# Swapping antibody side chains against RecX

The target was the regulatory protein RecX from the DPANN group of archaea, in a sequence that may represent a single domain.

Target sequence: MKPKSLLEIADFYRKLGYRGTRLREAIQQDEDYQDILKKRAIELKNKFKITPDEKKRYVLSLDDDYEILAKCKQLEKMNLTKEDTEFIEFIKTQLEFDYRKGMIDRVNQLLKKYGK

The binder was an antibody Fv, made of heavy and light variable domains.

Starting design: VH: QVQLVQSGAEVKKPGSSVKVSCKASGGSSYYYMFSWVRQAPGQGLEWMGWIIDFFGRTNYAQKFQGRVIITADESSNTAYMELNSLKSEDTAVYYCAKIQMFLGPSRGQRPTFAMAIWGQGTMVTVSS VL: DIVLTQTPLSLPVSLGDQASISCRSSQSLLDSDGNNYLHWYLQKPGQSPKLLIYKASNRFSGVPDRFSGSGSGTDFTLKISRVEAEDLGVYFCSQFDPMTPATFGAGTKLELK

Backbone model:
Amino acid sequence: MKPKSLLEIADFYRKLGYRGTRLREAIQQDEDYQDILKKRAIELKNKFKITPDEKKRYVLSLDDDYEILAKCKQLEKMNLTKEDTEFIEFIKTQLEFDYRKGMIDRVNQLLKKYGK
Amino acid sequence: QVQLVQSGAEVKKPGSSVKVSCKASGGSSYYYMFSWVRQAPGQGLEWMGWIIDFFGRTNYAQKFQGRVIITADESSNTAYMELNSLKSEDTAVYYCAKIQMFLGPSRGQRPTFAMAIWGQGTMVTVSS
Amino acid sequence: DIVLTQTPLSLPVSLGDQASISCRSSQSLLDSDGNNYLHWYLQKPGQSPKLLIYKASNRFSGVPDRFSGSGSGTDFTLKISRVEAEDLGVYFCSQFDPMTPATFGAGTKLELK
């Protein structure tokens, strides 16, 4: 069977019971995943202007990780309230961990609040 | 001003469980990050774990891993700490605290976190 | 785990004295941004702990300016320039960052001679 995408490879490990840190460790050793990820990371880094410091600071190993960061950076260009600014900074600190449950939904809700 | 109000004192037998609540009121944050800390009589402070309420994400001290369950109800701004398989050495005052985020002075600097607001504490006595 | 060692464990004072409390960390608490993740708390008798100082030297809201924190890396100090009766109680240093388990020092009891 030929894995075709980052999602398909990750789902293979999820079906074997890998979760959280254990899933990320298994993916880190997967040659096909890392090759696809390198190409995609270059595309996303260039598209979203990911700095070396951001790549070092944040856990950016899955497509959703880059999407959350990109949406946070989009929101930072807007004239946010103090509370919304604090929320975005809080989300960014959580990108330093490997947990993503519900995070994209909250960022999307905030984008909708600002007409996006 | 955020205020934290905890449930009342409890007396428990060894081997049982206790569940302490902590209700936050006031403030306008999208999130509450609750920490649980206990203090045995005449002793210092011992961190048990924290939860981010709207994510349900937890982190437990290794000593309590497998015995502690921290949960939250985002709709009521209430966190819960459940400690199972109680022993006499679990007799302590149990505190909840809100972890506050302090923004850095400039954009891109990492914020700092500290346990800024504390509940009144809940005495849990474990005796036969 | 990071161990915090406080000295002294008991500090008898007269009102109006200067007080100085030390906290030593088994590992550096200095991050790459130049921040020290060391915090100070006061617990008065029968009360919950209250935050005094965060990030080694920043006073929390409502904390009088007679309290000051200093130090970096592994060695930290809390000073009280003129002790008042409401300052009596147990002082704890703590390290906290969401990346690591929190720890507390054993406490320093500030009490009248």
């Amino acid at each position: 069977m030929k894995p075709k995408s980052l999602l398909e490879i990750a789902d293979f490990y999820r079906k074997l019971g890998y979760r959280g840190t254990r899933l990320r460790e298994a993916i880190q050793q997967d040659e096909d995943y890392q090759d696809i990820l390198k190409k995609r990371a270059i595309e996303l880094k260039n598209k979203f202007k990911i700095t070396p410091d951001e790549k070092k600071r944040y856990v950016l190993s899955l497509d959703d990780d880059y999407e959350i960061l990109a949406k946070c950076k989009q929101l930072e260009k807007m004239n946010l309230t103090k509370e919304d600014t604090e929320f975005i900074e809080f989300i960014k600190t959580q990108l330093e961990f490997d947990y993503r449950k519900g995070m994209i939904d909250r960022v999307n809700q905030l984008l909708k609040k600002y007409g996006k | 001003q955020v205020q934290l109000v905890q449930s009342g004192a409890e007396v428990k037998k060894p081997g049982s469980s206790v569940k302490v609540s902590c209700k936050a009121s006031g403030g306008s944050s999208y999130y509450y990050m609750f920490s649980w800390v206990r203090q045995a009589p005449g002793q210092g402070l011992e961190w048990m774990g924290w939860i981010i309420d709207f994510f349900g994400r937890t982190n437990y001290a290794q000593k309590f891993q497998g015995r502690v369950i921290i949960t939250a109800d985002e709709s009521s701004n209430t966190a819960y700490m459940e400690l199972n398989s109680l022993k006499s050495e679990d007799t302590a005052v149990y505190y909840c605290a809100k972890i506050q985020m302090f923004l850095g002075p400039s954009r891109g600097q990492r914020p700092t976190f500290a346990m800024a607001i504390w509940g009144q504490g809940t005495m849990v006595t474990v005796s036969s | 785990d990071i161990v915090l060692t406080q000295t002294p464990l008991s500090l008898p004072v007269s009102l109006g004295d200067q007080a100085s409390i030390s906290c030593r960390s088994s590992q550096s608490l200095l991050d790459s941004d130049g921040n020290n993740y060391l915090h100070w708390y006061l617990q008065k008798p029968g009360q919950s702990p209250k935050l005094l100082i965060y990030k080694a030297s920043n006073r929390f809201s409502g904390v009088p300016d007679r309290f000051s924190g200093s130090g970096s890396g592994t060695d930290f100090t809390l000073k009280i320039s003129r002790v008042e009766a409401e300052d009596l109680g147990v002082y704890f240093c703590s390290q906290f960052d969401p990346m690591t388990p929190a720890t507390f020092g054993a406490g320093t009891k500030l009490e009248l001679k």

The site was mostly helical, mixing acidic residues such as E83, E86 and E96 with the aromatics F87 and F90 and the basic R106. A loop contributed F97, Y99 and K101.

Antibody residues carry H: or L: for their chain, and target residues have no prefix. Numbering runs sequentially along each chain, without an antibody numbering scheme. All structures and binding changes here were computed, and none was measured. Each round modified the best design so far, called the reference.

## Round 1: H:Y31F/L:D97S

H:Y31, in CDR-H1, rested against F87 and F90, while L:D97, in CDR-L3, had no lasting contact with the target. The variant was predicted to bind about as tightly as the start, which remained the reference.

Neither new residue engaged the target consistently. The contacts did not explain why losing that aromatic packing cost nothing apparent.

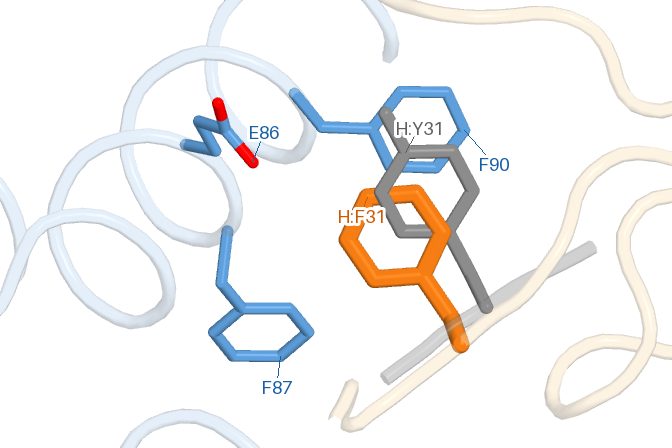
H:Y31F near E86, F87 and F90, with the old side chain in gray, the new one in orange and target residues in blue. Here and below, any dashes link polar atoms that lie close in one sampled model; the description keeps to bonds found in a majority of the models.

## Round 2: H:G56D/L:M99K

H:G56, in CDR-H2, made no regular contact, and L:M99 lay against F97. With both swaps, the design was predicted to bind more tightly and became the reference.

L:K99 still met F97, as lysine's long hydrocarbon stem allows, and H:D56 grazed Y99. The H:Y30 backbone gained a hydrogen bond to R106, while H:R107 left E76. The new charges may have suited nearby E96 and K101, but neither swap was tested alone.

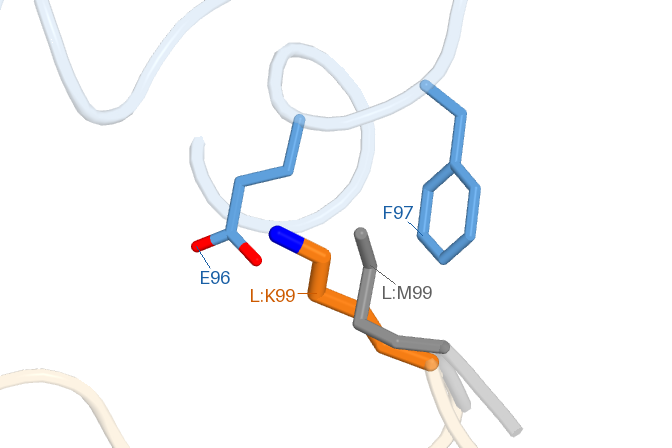
L:M99K beside E96 and F97.

## Round 3: H:M101L/L:K99P

H:M101, in CDR-H3, spanned E86, E89 and F90, and L:K99 leaned on F97. Predicted binding was weaker, so both swaps were dropped.

L:P99 kept the F97 contact, but H:L101 no longer reached E89, and H:Y31 lost F90. New packing elsewhere on I91 and E89 evidently did not compensate. Leucine's shorter, branched shape may have fitted less well, or the lost lysine may have mattered.

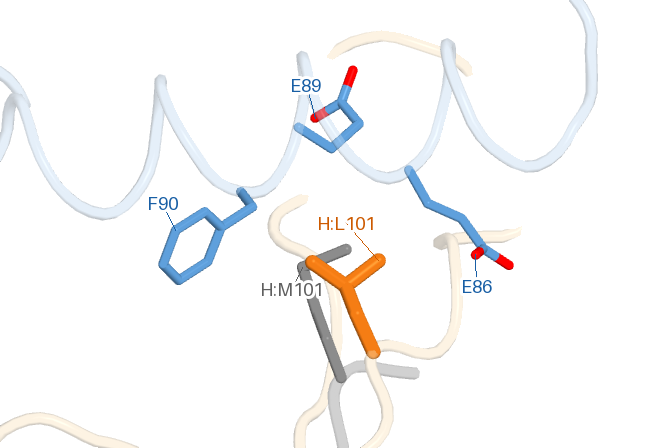
H:M101L among E86, E89 and F90.

## Round 4: H:F55N/H:F113M/L:P98L

H:F55 touched Q94, Y99, K101 and M103, with a backbone hydrogen bond to Y99. H:F113 sat on F90 and T93, and L:P98 only brushed F97. This combination was predicted to bind more tightly, and all three swaps entered the reference.

H:N55 covered less surface but kept the Y99 bond and added one to the K101 backbone. Neighbouring H:F54 picked up G102. H:M113 preserved the contacts with F90 and T93, and L:L98 settled against F97. A small amide plausibly suited the loop's exposed backbone, though the credit belonged to the set.

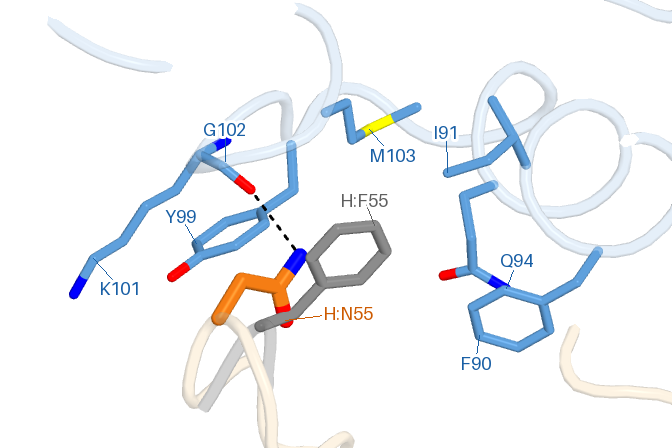
H:F55N with the surrounding Q94, Y99, K101, G102 and M103.

## Round 5: H:M101Q/H:M113F

Both methionines touched F90, with H:M101 also covering E86 and E89, and H:M113 covering T93. Replacing them gave a design predicted to bind more weakly, and the reference stood.

H:Q101 hydrogen-bonded to the E86 backbone but gave up E89 and F90, while H:F113 kept both of its partners. As in round 3, a shorter contact footprint at H:101 accompanied the decline, suggesting that methionine's flexible, nonpolar reach was useful.

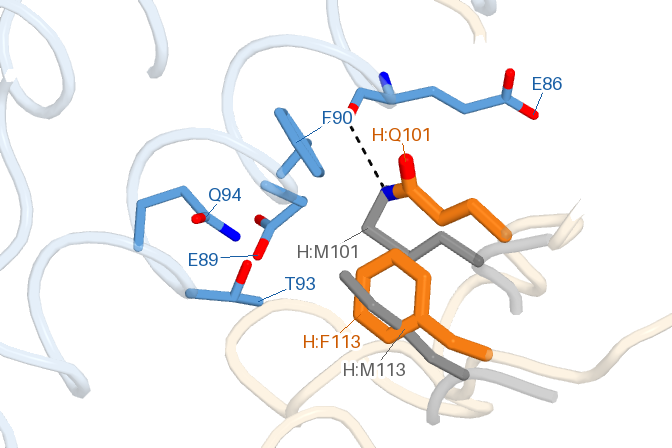
H:M101Q and H:M113F against E86, E89, F90 and T93.

## Round 6: H:Y31F/H:G104S/H:M113F

H:Y31 contacted F87 and F90, H:M113 contacted F90 and T93, and H:G104 had no stable partner. The variant was predicted to bind much more weakly and was set aside.

This time H:F31 retained the aromatic packing. H:F113 slipped off F90, H:N55 lost its bond to the K101 backbone, and H:S104 found nothing to hold. Glycine may have permitted a CDR-H3 shape that serine disfavored, but its role was not isolated.

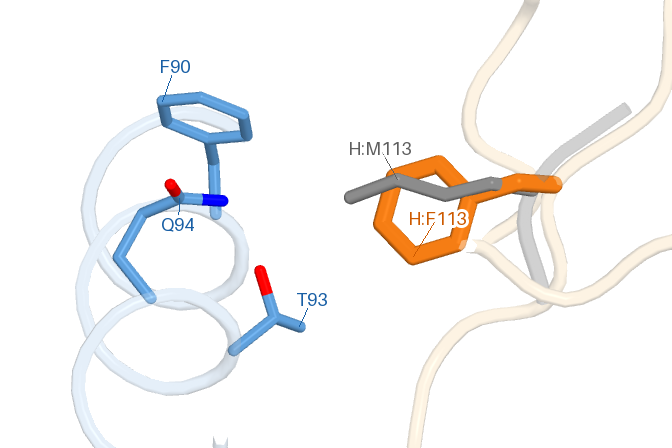
H:M113F near F90, T93 and Q94.

## Round 7: H:Y30N/H:Y31N/H:F54I

H:Y30 lay across E83, D84 and F87, hydrogen-bonding to D84 and, through its backbone, to R106. H:Y31 met F87 and F90, and H:F54 met F90, G102 and R106. Predicted binding became far weaker, leaving the reference unchanged.

H:N30 held only E83, H:N31 disengaged, and H:I54 lost G102. Hydrogen bonds from H:S29 to E83 and from H:R57 to Q94 also disappeared. Removing three rings together probably left too little cover for the target's aromatic patch.

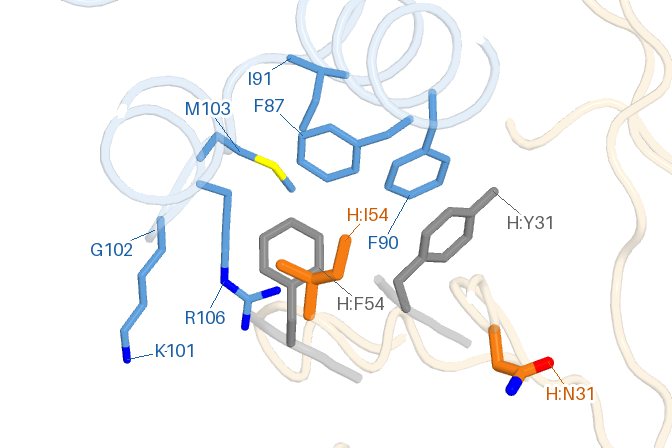
H:F54I and H:Y31N around F87, F90, G102 and R106.

## Round 8: H:Y31F/H:R110M

H:Y31 rested on F87 and F90. H:R110 formed a salt bridge with E96 while lying against the target's like-charged R57. The pair was predicted to bind more weakly and was not kept.

H:F31 preserved its packing, but H:M110 touched only T93. L:K99 took up a salt bridge with E96, while H:S29 and H:Y30 let go of E83. Since H:Y31F had seemed harmless in round 1, losing the arginine was the likelier cause, despite the relief from charge repulsion.

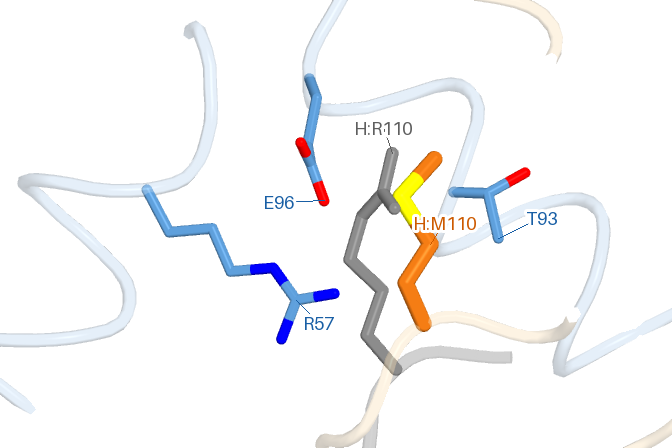
H:R110M with the target's R57, T93 and E96.

## Round 9: H:N55F/H:M113F

H:N55 hydrogen-bonded with Y99 and K101, and H:M113 lay on F90 and T93. Restoring both original phenylalanines gave weaker predicted binding, so the reference stayed.

H:F55 spread over more of the target but lacked the bond to the K101 backbone. H:F113 lost F90, and H:F54 lost G102. Because L:L98 was still present, this suggested that one or both heavy-chain swaps from round 4 had contributed.

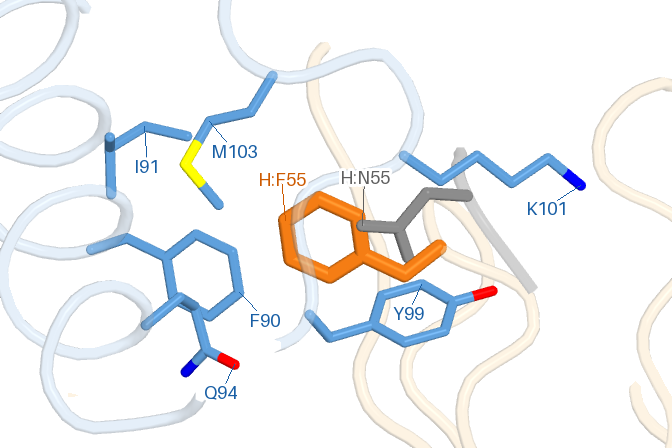
H:N55F beside F90, Q94, Y99, K101 and M103.

## Round 10: H:I52L/H:M113G

H:I52 and H:M113 both pressed against F90, with the methionine also touching T93. The design was predicted to bind far more weakly and was discarded.

No reliable bound arrangement emerged, so its contacts could not be read. Deleting one side chain and reshaping another may have undermined the packing around F90.

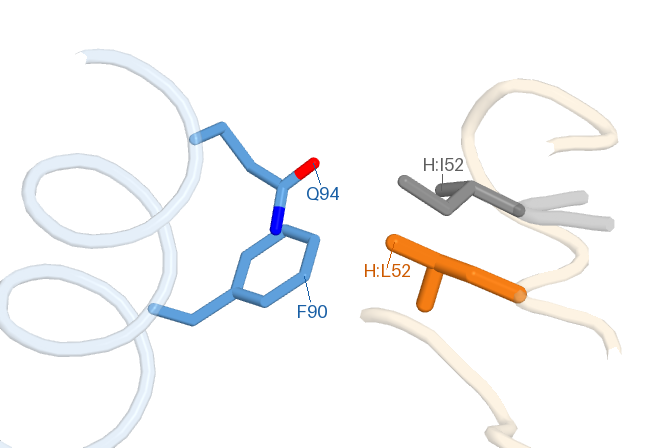
H:I52L near F90 and Q94.

## Round 11: H:R57W/H:R110N

H:R57 hydrogen-bonded to Q94 and lay against F97 and Y99, while H:R110 paired with E96. Much weaker binding was predicted, and the reference kept both arginines.

The variant could not be placed on the target with confidence. Arginine combines a long stem for packing with a charged, hydrogen-bonding tip, which bulky tryptophan and short asparagine probably could not reproduce.

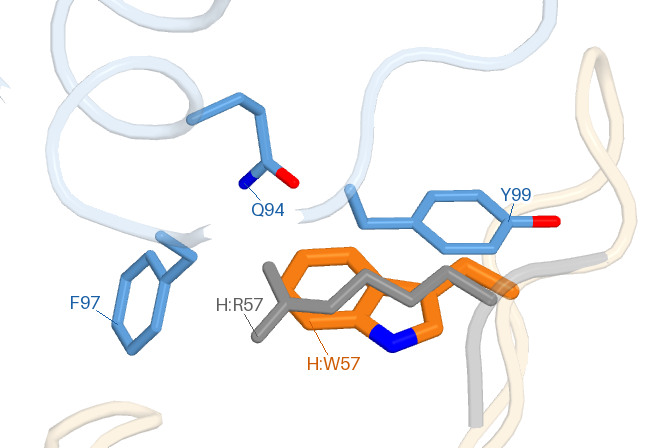
H:R57W with Q94, F97 and Y99.

## Round 12: H:Y30D/H:Y31F/L:L98T

H:Y30 engaged E83, D84, F87 and R106, H:Y31 touched F87 and F90, and L:L98 touched F97. Predicted binding was essentially unchanged, and the reference was retained.

H:D30 kept F87 and the backbone bond to R106, although its charge sat near D84. H:F31 held both aromatics. L:T98 only skimmed F97, L:K99 left it, and H:S29 lost E83. The contacts offered no clear reason for this tolerance, but neither H:Y30 nor L:L98 appeared indispensable.

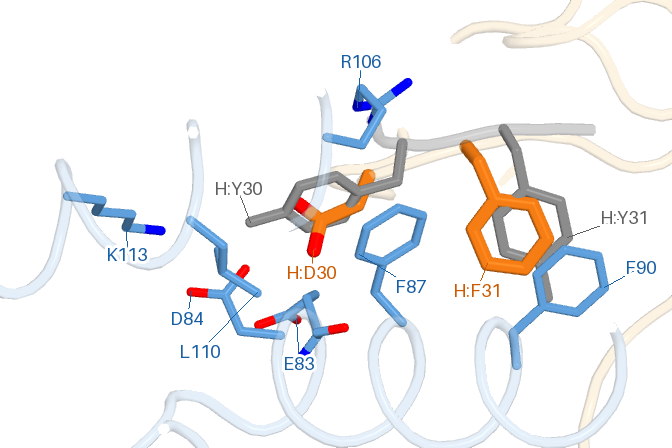
H:Y30D and H:Y31F near E83, D84, F87, F90 and R106.

## Round 13: H:Y30A/H:Y31R/H:R57G

The two tyrosines covered the surface around F87, while H:R57 engaged Q94, F97 and Y99. This variant was predicted to bind much more weakly and was not carried forward.

H:A30 and H:R31 made no persistent contacts, and H:G57 scarcely reached Y99. The likely cost was releasing the aromatic patch and the target loop at once.

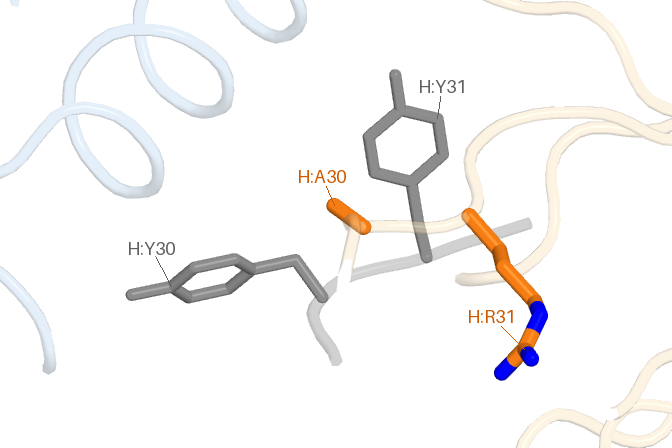
H:Y30A and H:Y31R with the old binder laid onto the new pose, where no target residue is close enough to draw.

## Round 14: H:S29L/H:I52P/L:L98G

H:S29 hydrogen-bonded to E83 through both side chain and backbone, H:I52 touched F90, and L:L98 touched F97. The swaps were predicted to weaken binding greatly, and none was kept.

The bound pose was too uncertain to interpret. Round 12 had tolerated losing the E83 bonds and most of the L:98 packing, so proline distorting CDR-H2 was a plausible, untested explanation.

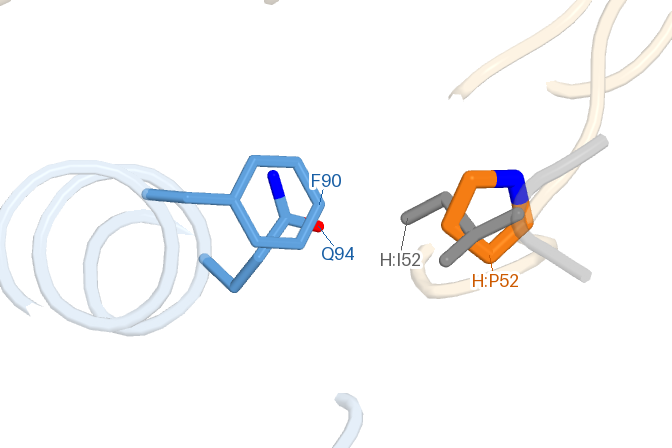
H:I52P laid onto the earlier design's pose, beside F90 and Q94.

## The resulting design

The best design came from round 4 and carried H:F55N/H:G56D/H:F113M/L:P98L/L:M99K. It was predicted to bind far more tightly than the start, with moderate confidence in the interface. In its model, H:D56 formed a salt bridge with K101.

Final design: VH: QVQLVQSGAEVKKPGSSVKVSCKASGGSSYYYMFSWVRQAPGQGLEWMGWIIDFNDRTNYAQKFQGRVIITADESSNTAYMELNSLKSEDTAVYYCAKIQMFLGPSRGQRPTMAMAIWGQGTMVTVSS VL: DIVLTQTPLSLPVSLGDQASISCRSSQSLLDSDGNNYLHWYLQKPGQSPKLLIYKASNRFSGVPDRFSGSGSGTDFTLKISRVEAEDLGVYFCSQFDLKTPATFGAGTKLELK

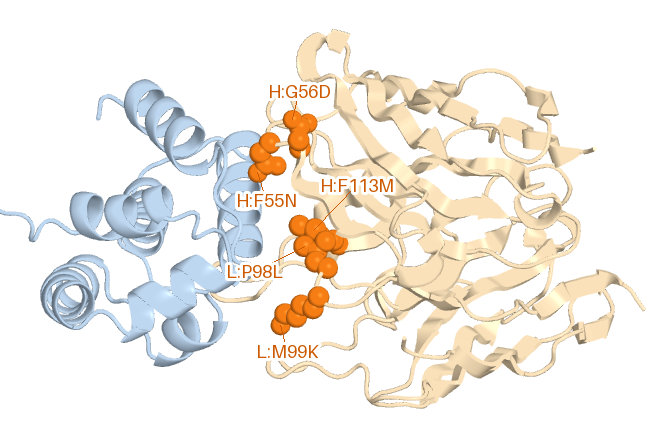
The final complex, with the target in pale blue, the binder in pale orange and side chains that differ from the start as orange spheres.

## What RecX wants from a binder

The predictions favored nonpolar cover over F87 and F90: aromatic rings at H:31 and H:54, isoleucine at H:52, and flexible methionines at H:101 and H:113. Tyrosine and phenylalanine both served at H:31, and H:30 tolerated aspartate in one combination.

Around that core, they favored specific polar partners: asparagine at H:55 for the target loop's backbone, aspartate at H:56 near K101, and arginines at H:57 and H:110 for Q94 and E96. The light chain added packing on F97 but seemed less demanding at L:98.

Because the swaps came in groups, these individual preferences remain inferences. The predictions argued against stripping several aromatics together, disturbing the residues around F90, replacing the two arginines, or restoring phenylalanine at H:113, which appeared only in variants predicted to bind more weakly than the reference.